Q: The target is a DUF739 family protein from Clostridia: MDYIFDYSKLKGRTKEQGWTQEAIAERIGISSSAYSTKINNIYEFTQNEIIAIIDCLDIPINEIPAYFFTEKVQKTKQKERTMMNERN
The starting nanobody, numbered sequentially along its chain, is: QVQLQESGGGLVQAGGSLRLSCAASGGISGILLMGWFRQAPGKEREFVAASIWNIPRTYYADSVRGRFTISRDNAKNTVYLEMNSLKPEDTAVYYCAALVISSSPKGRKGLYWFWGQGTQVTVSS

Structure prediction before any mutation:
Amino acid sequence: MDYIFDYSKLKGRTKEQGWTQEAIAERIGISSSAYSTKINNIYEFTQNEIIAIIDCLDIPINEIPAYFFTEKVQKTKQKERTMMNERN
Amino acid sequence: QVQLQESGGGLVQAGGSLRLSCAASGGISGILLMGWFRQAPGKEREFVAASIWNIPRTYYADSVRGRFTISRDNAKNTVYLEMNSLKPEDTAVYYCAALVISSSPKGRKGLYWFWGQGTQVTVSS
Repeated sequence: MDYIFDYSKLKGRTKEQGWTQEAIAERIGISSSAYSTKINNIYEFTQNEIIAIIDCLDIPINEIPAYFFTEKVQKTKQKERTMMNERN
Repeated sequence: QVQLQESGGGLVQAGGSLRLSCAASGGISGILLMGWFRQAPGKEREFVAASIWNIPRTYYADSVRGRFTISRDNAKNTVYLEMNSLKPEDTAVYYCAALVISSSPKGRKGLYWFWGQGTQVTVSS
């Protein structure tokens, strides 16, 4: 069912532009705890939340997928990636 | 699944204007943005302009900024591209595109581009 997304790029841009997580949550209209559940893959961001984040962080169009839909490497996929690097 | 229908292409003299339209229908929930790409013969498809869904944020490629204007009619789920000061270099097939939050049949959530059939714009010198 659920894919786990890597939000490192989102966290980085948030900090780079001077936002706390509390401040960005308030700007997009949700509680800090709700934001935390989404950034930690407990719940998914809604369409409107993604739009609000794109707007407030001025995310370039070509980078939008990377901020929200970068798949986090799972244990099995990490194992395969490590084996590929060792073969290189 | 979203379906996109372009219209408004044609032949125009350099310096002229055209207005493209693209209507979205079907699975329009999950659209993040709608916009336009173009592809000239022998070249890769390139971004032209986009409008973010439901907010007044737009993006333009540098080659068209100041000459092209994207707009949206929310009631009709339609985006427009007003092209002014057209140059022969603008000659291409213009594709309407939508970036949509969707799930694959295997449940993988992601962002997917959906494309119209394309409309030819030809700018003669």
How does it sit?

A: Its Leu32, Leu33, Phe47, Ile52 and Ile55 cover a hydrophobic patch on the target's helices, formed by Ile50, Ile51 and Ile61. CDR3 reaches the target's Tyr3, Pro65 and Phe69, and basic side chains meet its Glu44, Asp55, Asp58 and Glu71. All structures and outcomes here are computed, with no experimental confirmation.

Q: The first trial is K106Y in CDR3, where the lysine grazes the target's Tyr3. What happens?

A: Predicted affinity holds level, so the starting design stays. The tyrosine finds no lasting partner.

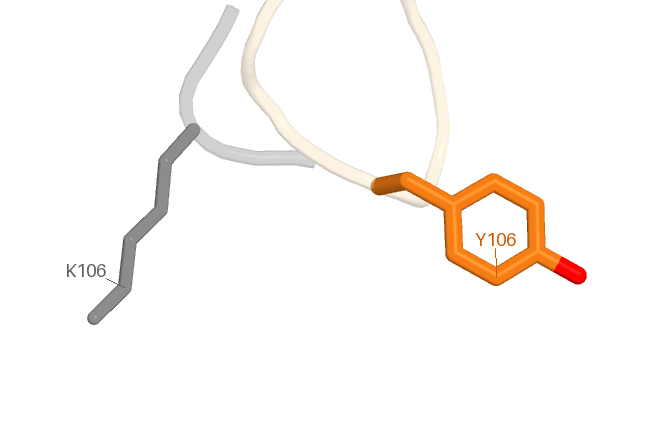
K106Y, with the old side chain gray and the new orange; target residues are blue in close-ups, but none is near enough here. Here and below, any dashes link polar atoms that lie close in one sampled model; the description keeps to bonds found in a majority of the models.

Q: And G107L/L111V in CDR3? Gly107 skims the target's Tyr3, while Leu111 rests on its Ile64, Pro65 and Phe69.

A: The predicted effect is neutral, and neither is kept. Leu107 makes no stable contact, and the shorter Val111 loses Ile64. The nanobody repositions, and new framework and CDR2 contacts may offset the losses.

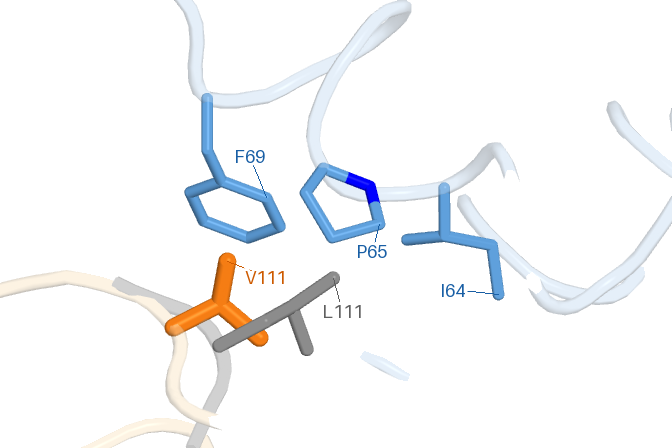
L111V with target Ile64, Pro65 and Phe69.

Q: Arg57 in CDR2 forms salt bridges with the target's Asp55 and Asp58 and hydrogen-bonds to Asp55's backbone. What about R57Y?

A: Predicted affinity falls sharply, and the binder cannot be placed reliably. A neutral ring probably cannot replace a positive charge between two carboxylates.

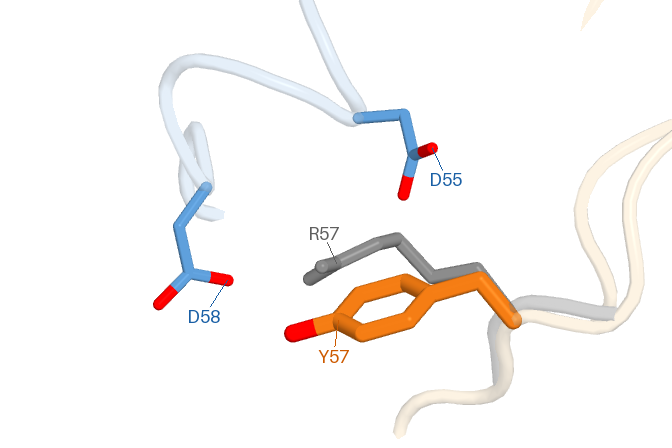
R57Y, overlaid on the earlier pose, with target Asp55 and Asp58.

Q: And R57I, at the same aspartate-facing position?

A: It underperforms in silico, less severely, and its placement is also uncertain. Both replacements remove the charge, which suggests it matters. Arg57 stays.

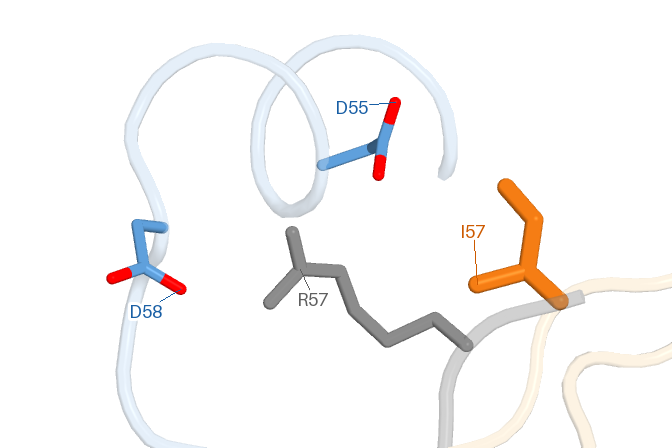
R57I with target Asp55 and Asp58.

Q: Trp53 in CDR2 brushes the target's Gln47 and Ile51. What does W53Y do?

A: Predicted affinity increases, making this the best design so far. Tyrosine touches the same residues just as lightly, so the contacts do not explain the gain.

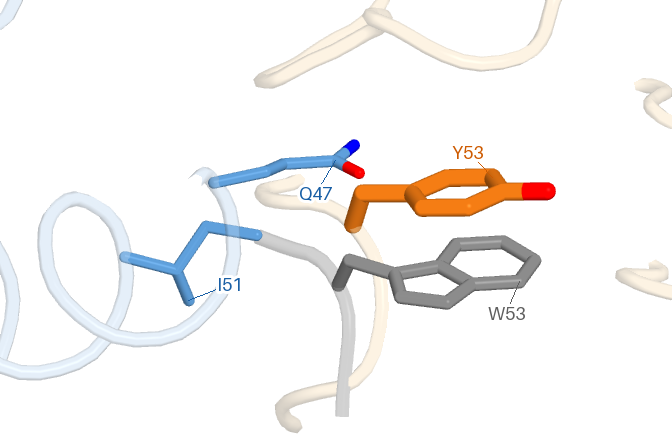
W53Y with target Gln47 and Ile51.

Q: Next is I55V/K109Y. Ile55 in CDR2 lies against the target's Ile51 and Asp55; Lys109 in CDR3 pairs with its Glu44 and touches Phe69.

A: This is expected to be a much weaker binder, with no dependable placement. Trimming Ile55 could loosen the packing, and tyrosine cannot form the salt bridge. Either could be responsible.

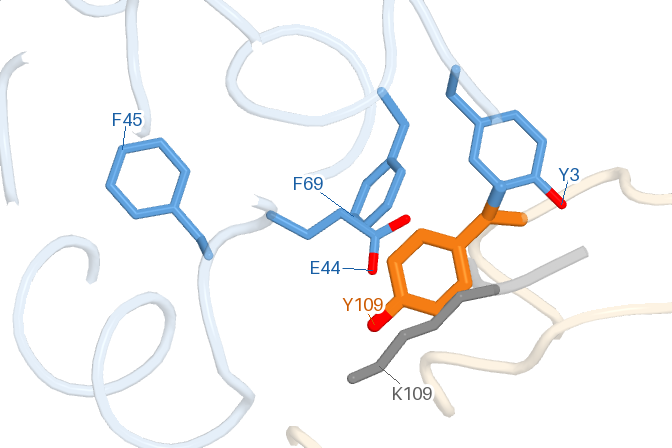
K109Y with target Tyr3, Glu44, Phe45 and Phe69.

Q: How about I55S/K109Y, replacing those same side chains?

A: Again predicted affinity drops steeply and the arrangement is unresolved. Serine gives up more hydrophobic surface, but both trials share K109Y, so position 55 cannot be judged alone. Neither pair is kept.

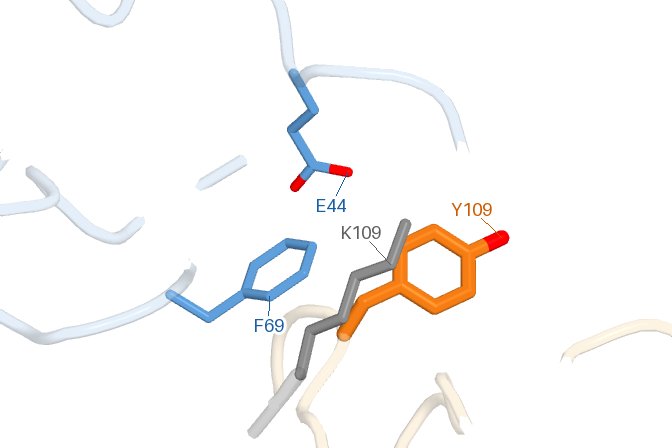
K109Y, overlaid on the earlier pose, with target Glu44 and Phe69.

Q: Ile52 in CDR2 leans on the target's Ile51. What comes of I52V?

A: It outperforms the best design so far in silico and joins W53Y. Valine keeps the Ile51 contact with one carbon fewer. It may fit more easily, though the contacts show no cause.

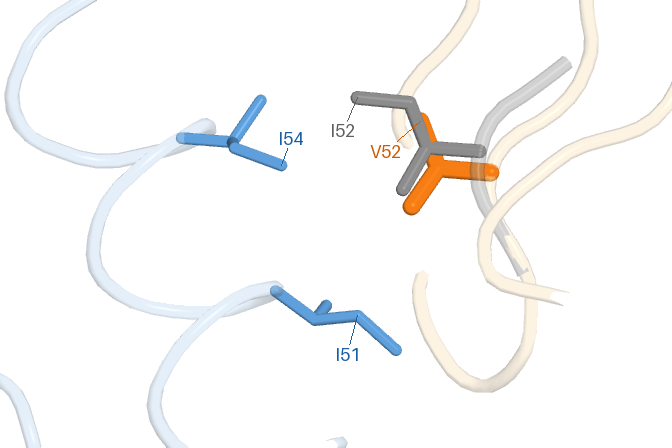
I52V with target Ile51 and Ile54.

Q: Tyr59 in CDR2 hydrogen-bonds to the backbone of the target's Ile59 and touches its Ile61. What about Y59D?

A: Predicted affinity hardly moves, so tyrosine stays. Aspartate still touches Ile61 but lacks the hydrogen bond. The binder's Arg57 trades its Asp55 salt bridge for bonds to the backbone of the target's Ile54 and Ile59, which may compensate.

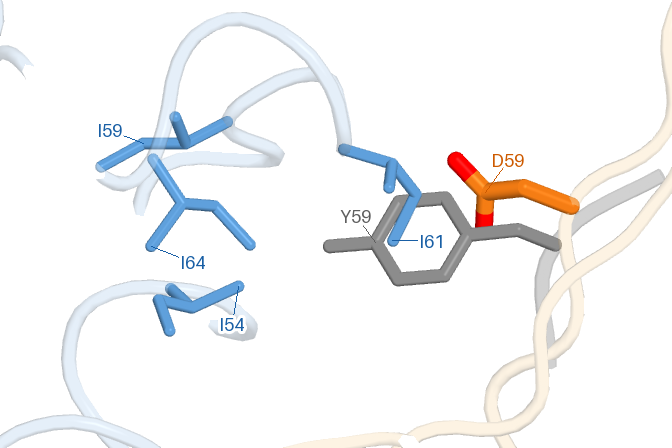
Y59D with target Ile54, Ile59, Ile61 and Ile64.

Q: In CDR3, Ile101 contacts the target's Gln47, and Lys109 pairs with its Glu44. What follows I101L/K109P?

A: Predicted affinity rises, and both mutations enter the best design so far. Leu101 has no persistent contact. Pro109 gives up the salt bridge but rests against the target's Tyr3, and its backbone hydrogen-bonds to Thr70. The binder's Arg108 also gains a bond to Thr70's backbone. Proline may hold the loop against this strand, though the two mutations' contributions are not separated.

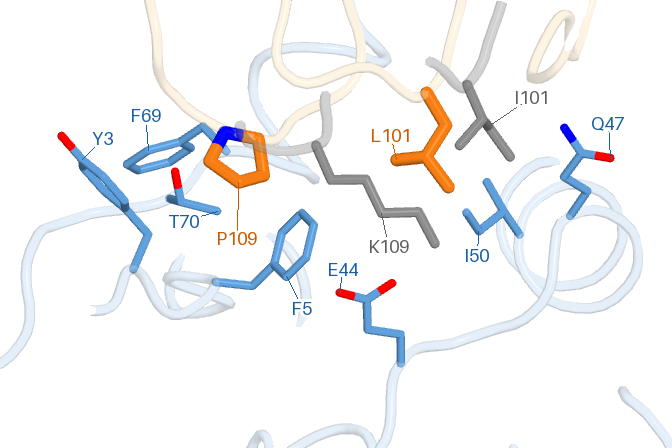
I101L/K109P with target Tyr3, Phe5, Glu44, Gln47, Ile50, Phe69 and Thr70.

Q: Now L32F/G110H. Leu32 in CDR1 sits against the target's Gln47 and Ile51, and Gly110 in CDR3 grazes its Phe5 and Phe68.

A: The predicted effect is strongly negative, so both are dropped. Phe32 adds contacts with Ile50 and Gln47, while His110 only skims Phe69 and Glu71. The binder moves, losing both Thr70 hydrogen bonds and Leu111's contact with Phe68. Extra bulk at either site might displace CDR3.

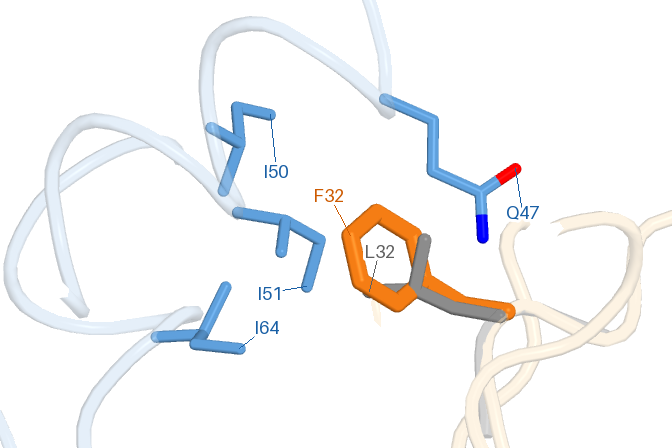
L32F, with the old binder overlaid on the new pose, beside target Gln47, Ile50, Ile51 and Ile64.

Q: And I31A/P109A? Ile31 in CDR1 brushes the target's Gln47; Pro109 meets its Tyr3 and Thr70.

A: Predicted affinity decreases greatly, and neither is kept. Ala31 makes a backbone hydrogen bond to Gln47, but Ala109 merely grazes Phe5 and Phe69. The binder settles differently, without either Thr70 bond. A more flexible CDR3 is a plausible cause, though I31A may contribute.

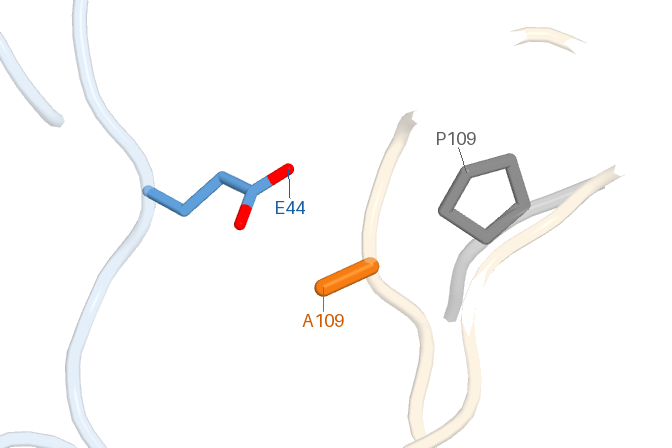
P109A, with the old binder overlaid on the new pose, beside target Glu44.

Q: What about P109L alone, at that Tyr3 and Thr70 contact?

A: It badly underperforms in silico, with no trustworthy placement, so proline stays. Leucine is hydrophobic too, which suggests that proline's compact shape or backbone restraint is what counts.

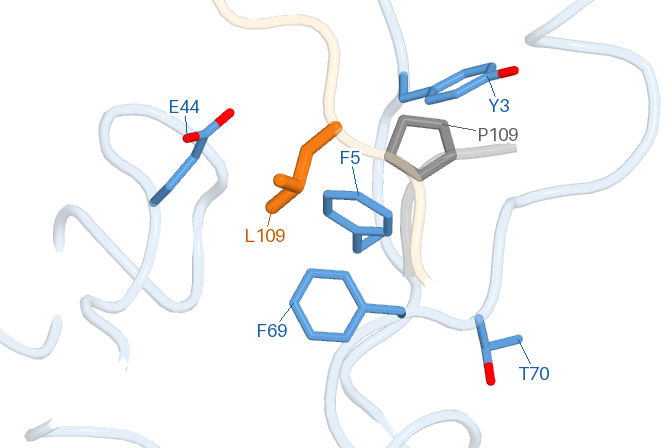
P109L with target Tyr3, Phe5, Glu44, Phe69 and Thr70.

Q: Then L32N/L111I? Leu32 contacts the target's Gln47 and Ile51; Leu111 now lies against its Phe68, with a hydrogen bond between their backbones.

A: A far weaker binder is expected, its position is unclear, and both leucines stay. Asparagine puts a polar group beside Ile51, and isoleucine branches next to the bonded backbone. Either might disturb the fit.

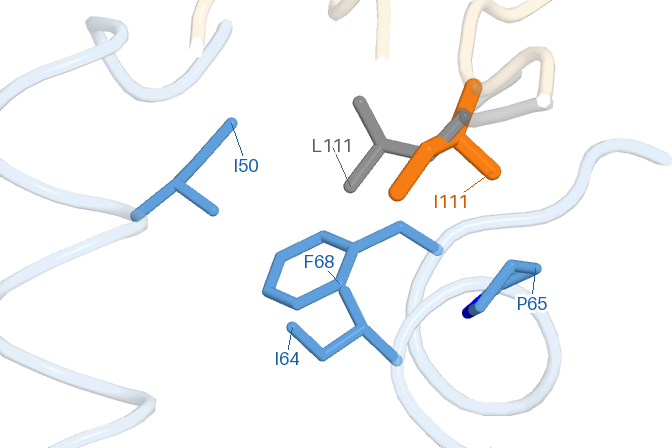
L111I, overlaid on the earlier pose, with target Ile50, Ile64, Pro65 and Phe68.

Q: Ile28 in CDR1 has no regular contact with the target. What does I28T do?

A: Predicted affinity is essentially unchanged, and it is not adopted. Threonine also stays clear of the target, probably explaining the indifference.

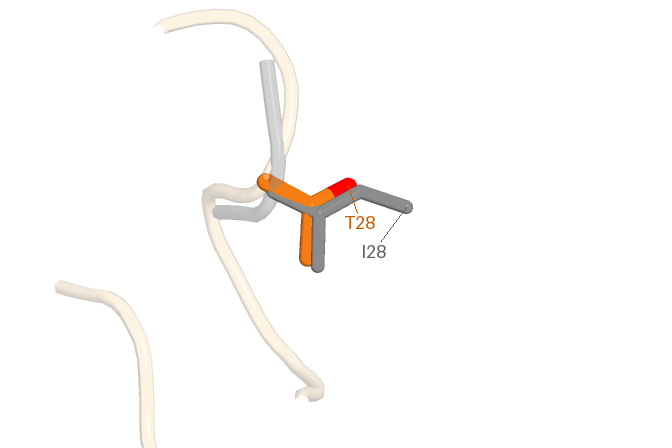
I28T, with no target residue near enough to draw.

Q: What of L32M/L111V, changing the leucines that meet the target's Gln47, Ile51 and Phe68?

A: Predicted affinity falls a long way, and the pair is discarded. Met32 exchanges Ile51 for Ile50, and Val111 leaves Phe68 for Pro65 and Phe69. The binder shifts and both Thr70 bonds vanish. L111V was tolerated alongside G107L, so the cost may come from Met32 or from CDR3's newer arrangement.

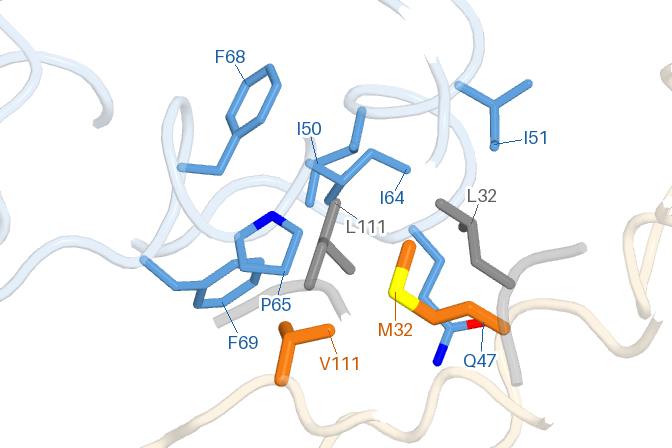
L32M/L111V with target Gln47, Ile50, Ile51, Ile64, Pro65, Phe68 and Phe69.

Q: And K106Y/P109Y? Lys106 now has no consistent partner, while Pro109 meets the target's Tyr3 and Thr70.

A: The predicted effect is negative, so neither is kept. Tyr106 makes no lasting contact. Tyr109 touches Tyr3, Phe5 and Thr70 and keeps a backbone bond to Thr70, but the binder's Arg108 loses Tyr3 and its own Thr70 bond. K106Y alone was neutral earlier, so Tyr109 is the likelier cause.

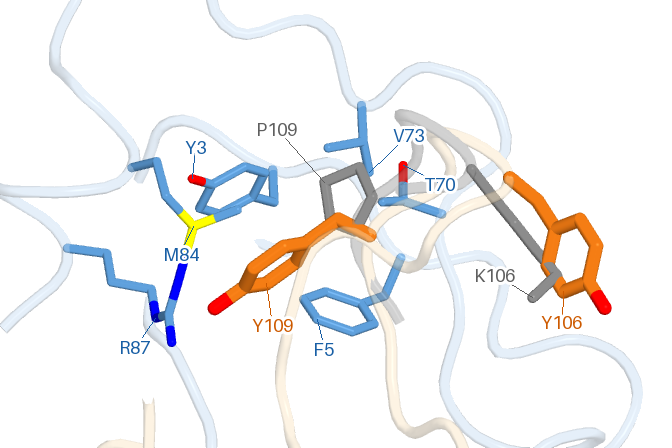
K106Y/P109Y, with the old binder overlaid on the new pose, beside target Tyr3, Phe5, Thr70, Val73, Met84 and Arg87.

Q: Which design comes out best overall?

A: The one carrying I52V/W53Y/I101L/K109P, expected to be a much stronger binder than the start, with a confidently modelled interface: QVQLQESGGGLVQAGGSLRLSCAASGGISGILLMGWFRQAPGKEREFVAASVYNIPRTYYADSVRGRFTISRDNAKNTVYLEMNSLKPEDTAVYYCAALVLSSSPKGRPGLYWFWGQGTQVTVSS

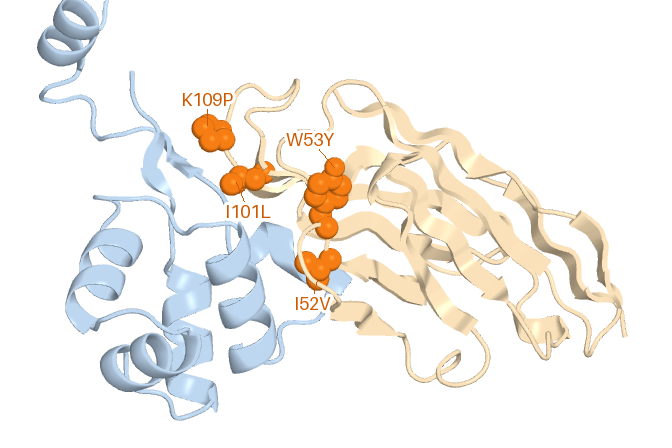
The final complex, target pale blue and binder pale orange, with the changed side chains as orange spheres.

Q: What does this target want from a binder?

A: The predictions favor hydrophobic cover for its helices: the binder's Leu32 and Val52 on Ile51, Leu33 and Phe47 on Ile61, and Leu99 and Trp113 around Pro65. They also favor Tyr53 over tryptophan, and a positive Arg57 facing the target's Asp55.

In CDR3, they favor Arg108 pairing with the target's Glu71, a compact, rigid Pro109 against Tyr3, hydrogen bonds from both to Thr70, and Leu111 bonded to Phe68's backbone. The Glu44 salt bridge appears dispensable in this arrangement, and binder positions 28, 59 and 106 tolerate the replacements tried.

They argue against neutralizing Arg57, replacing Pro109, or gaining side-chain contacts at the expense of the Thr70 bonds. Changes to the binder's Leu32 and Ile55 also fare poorly, but those appear only alongside other mutations, so that caution is less certain.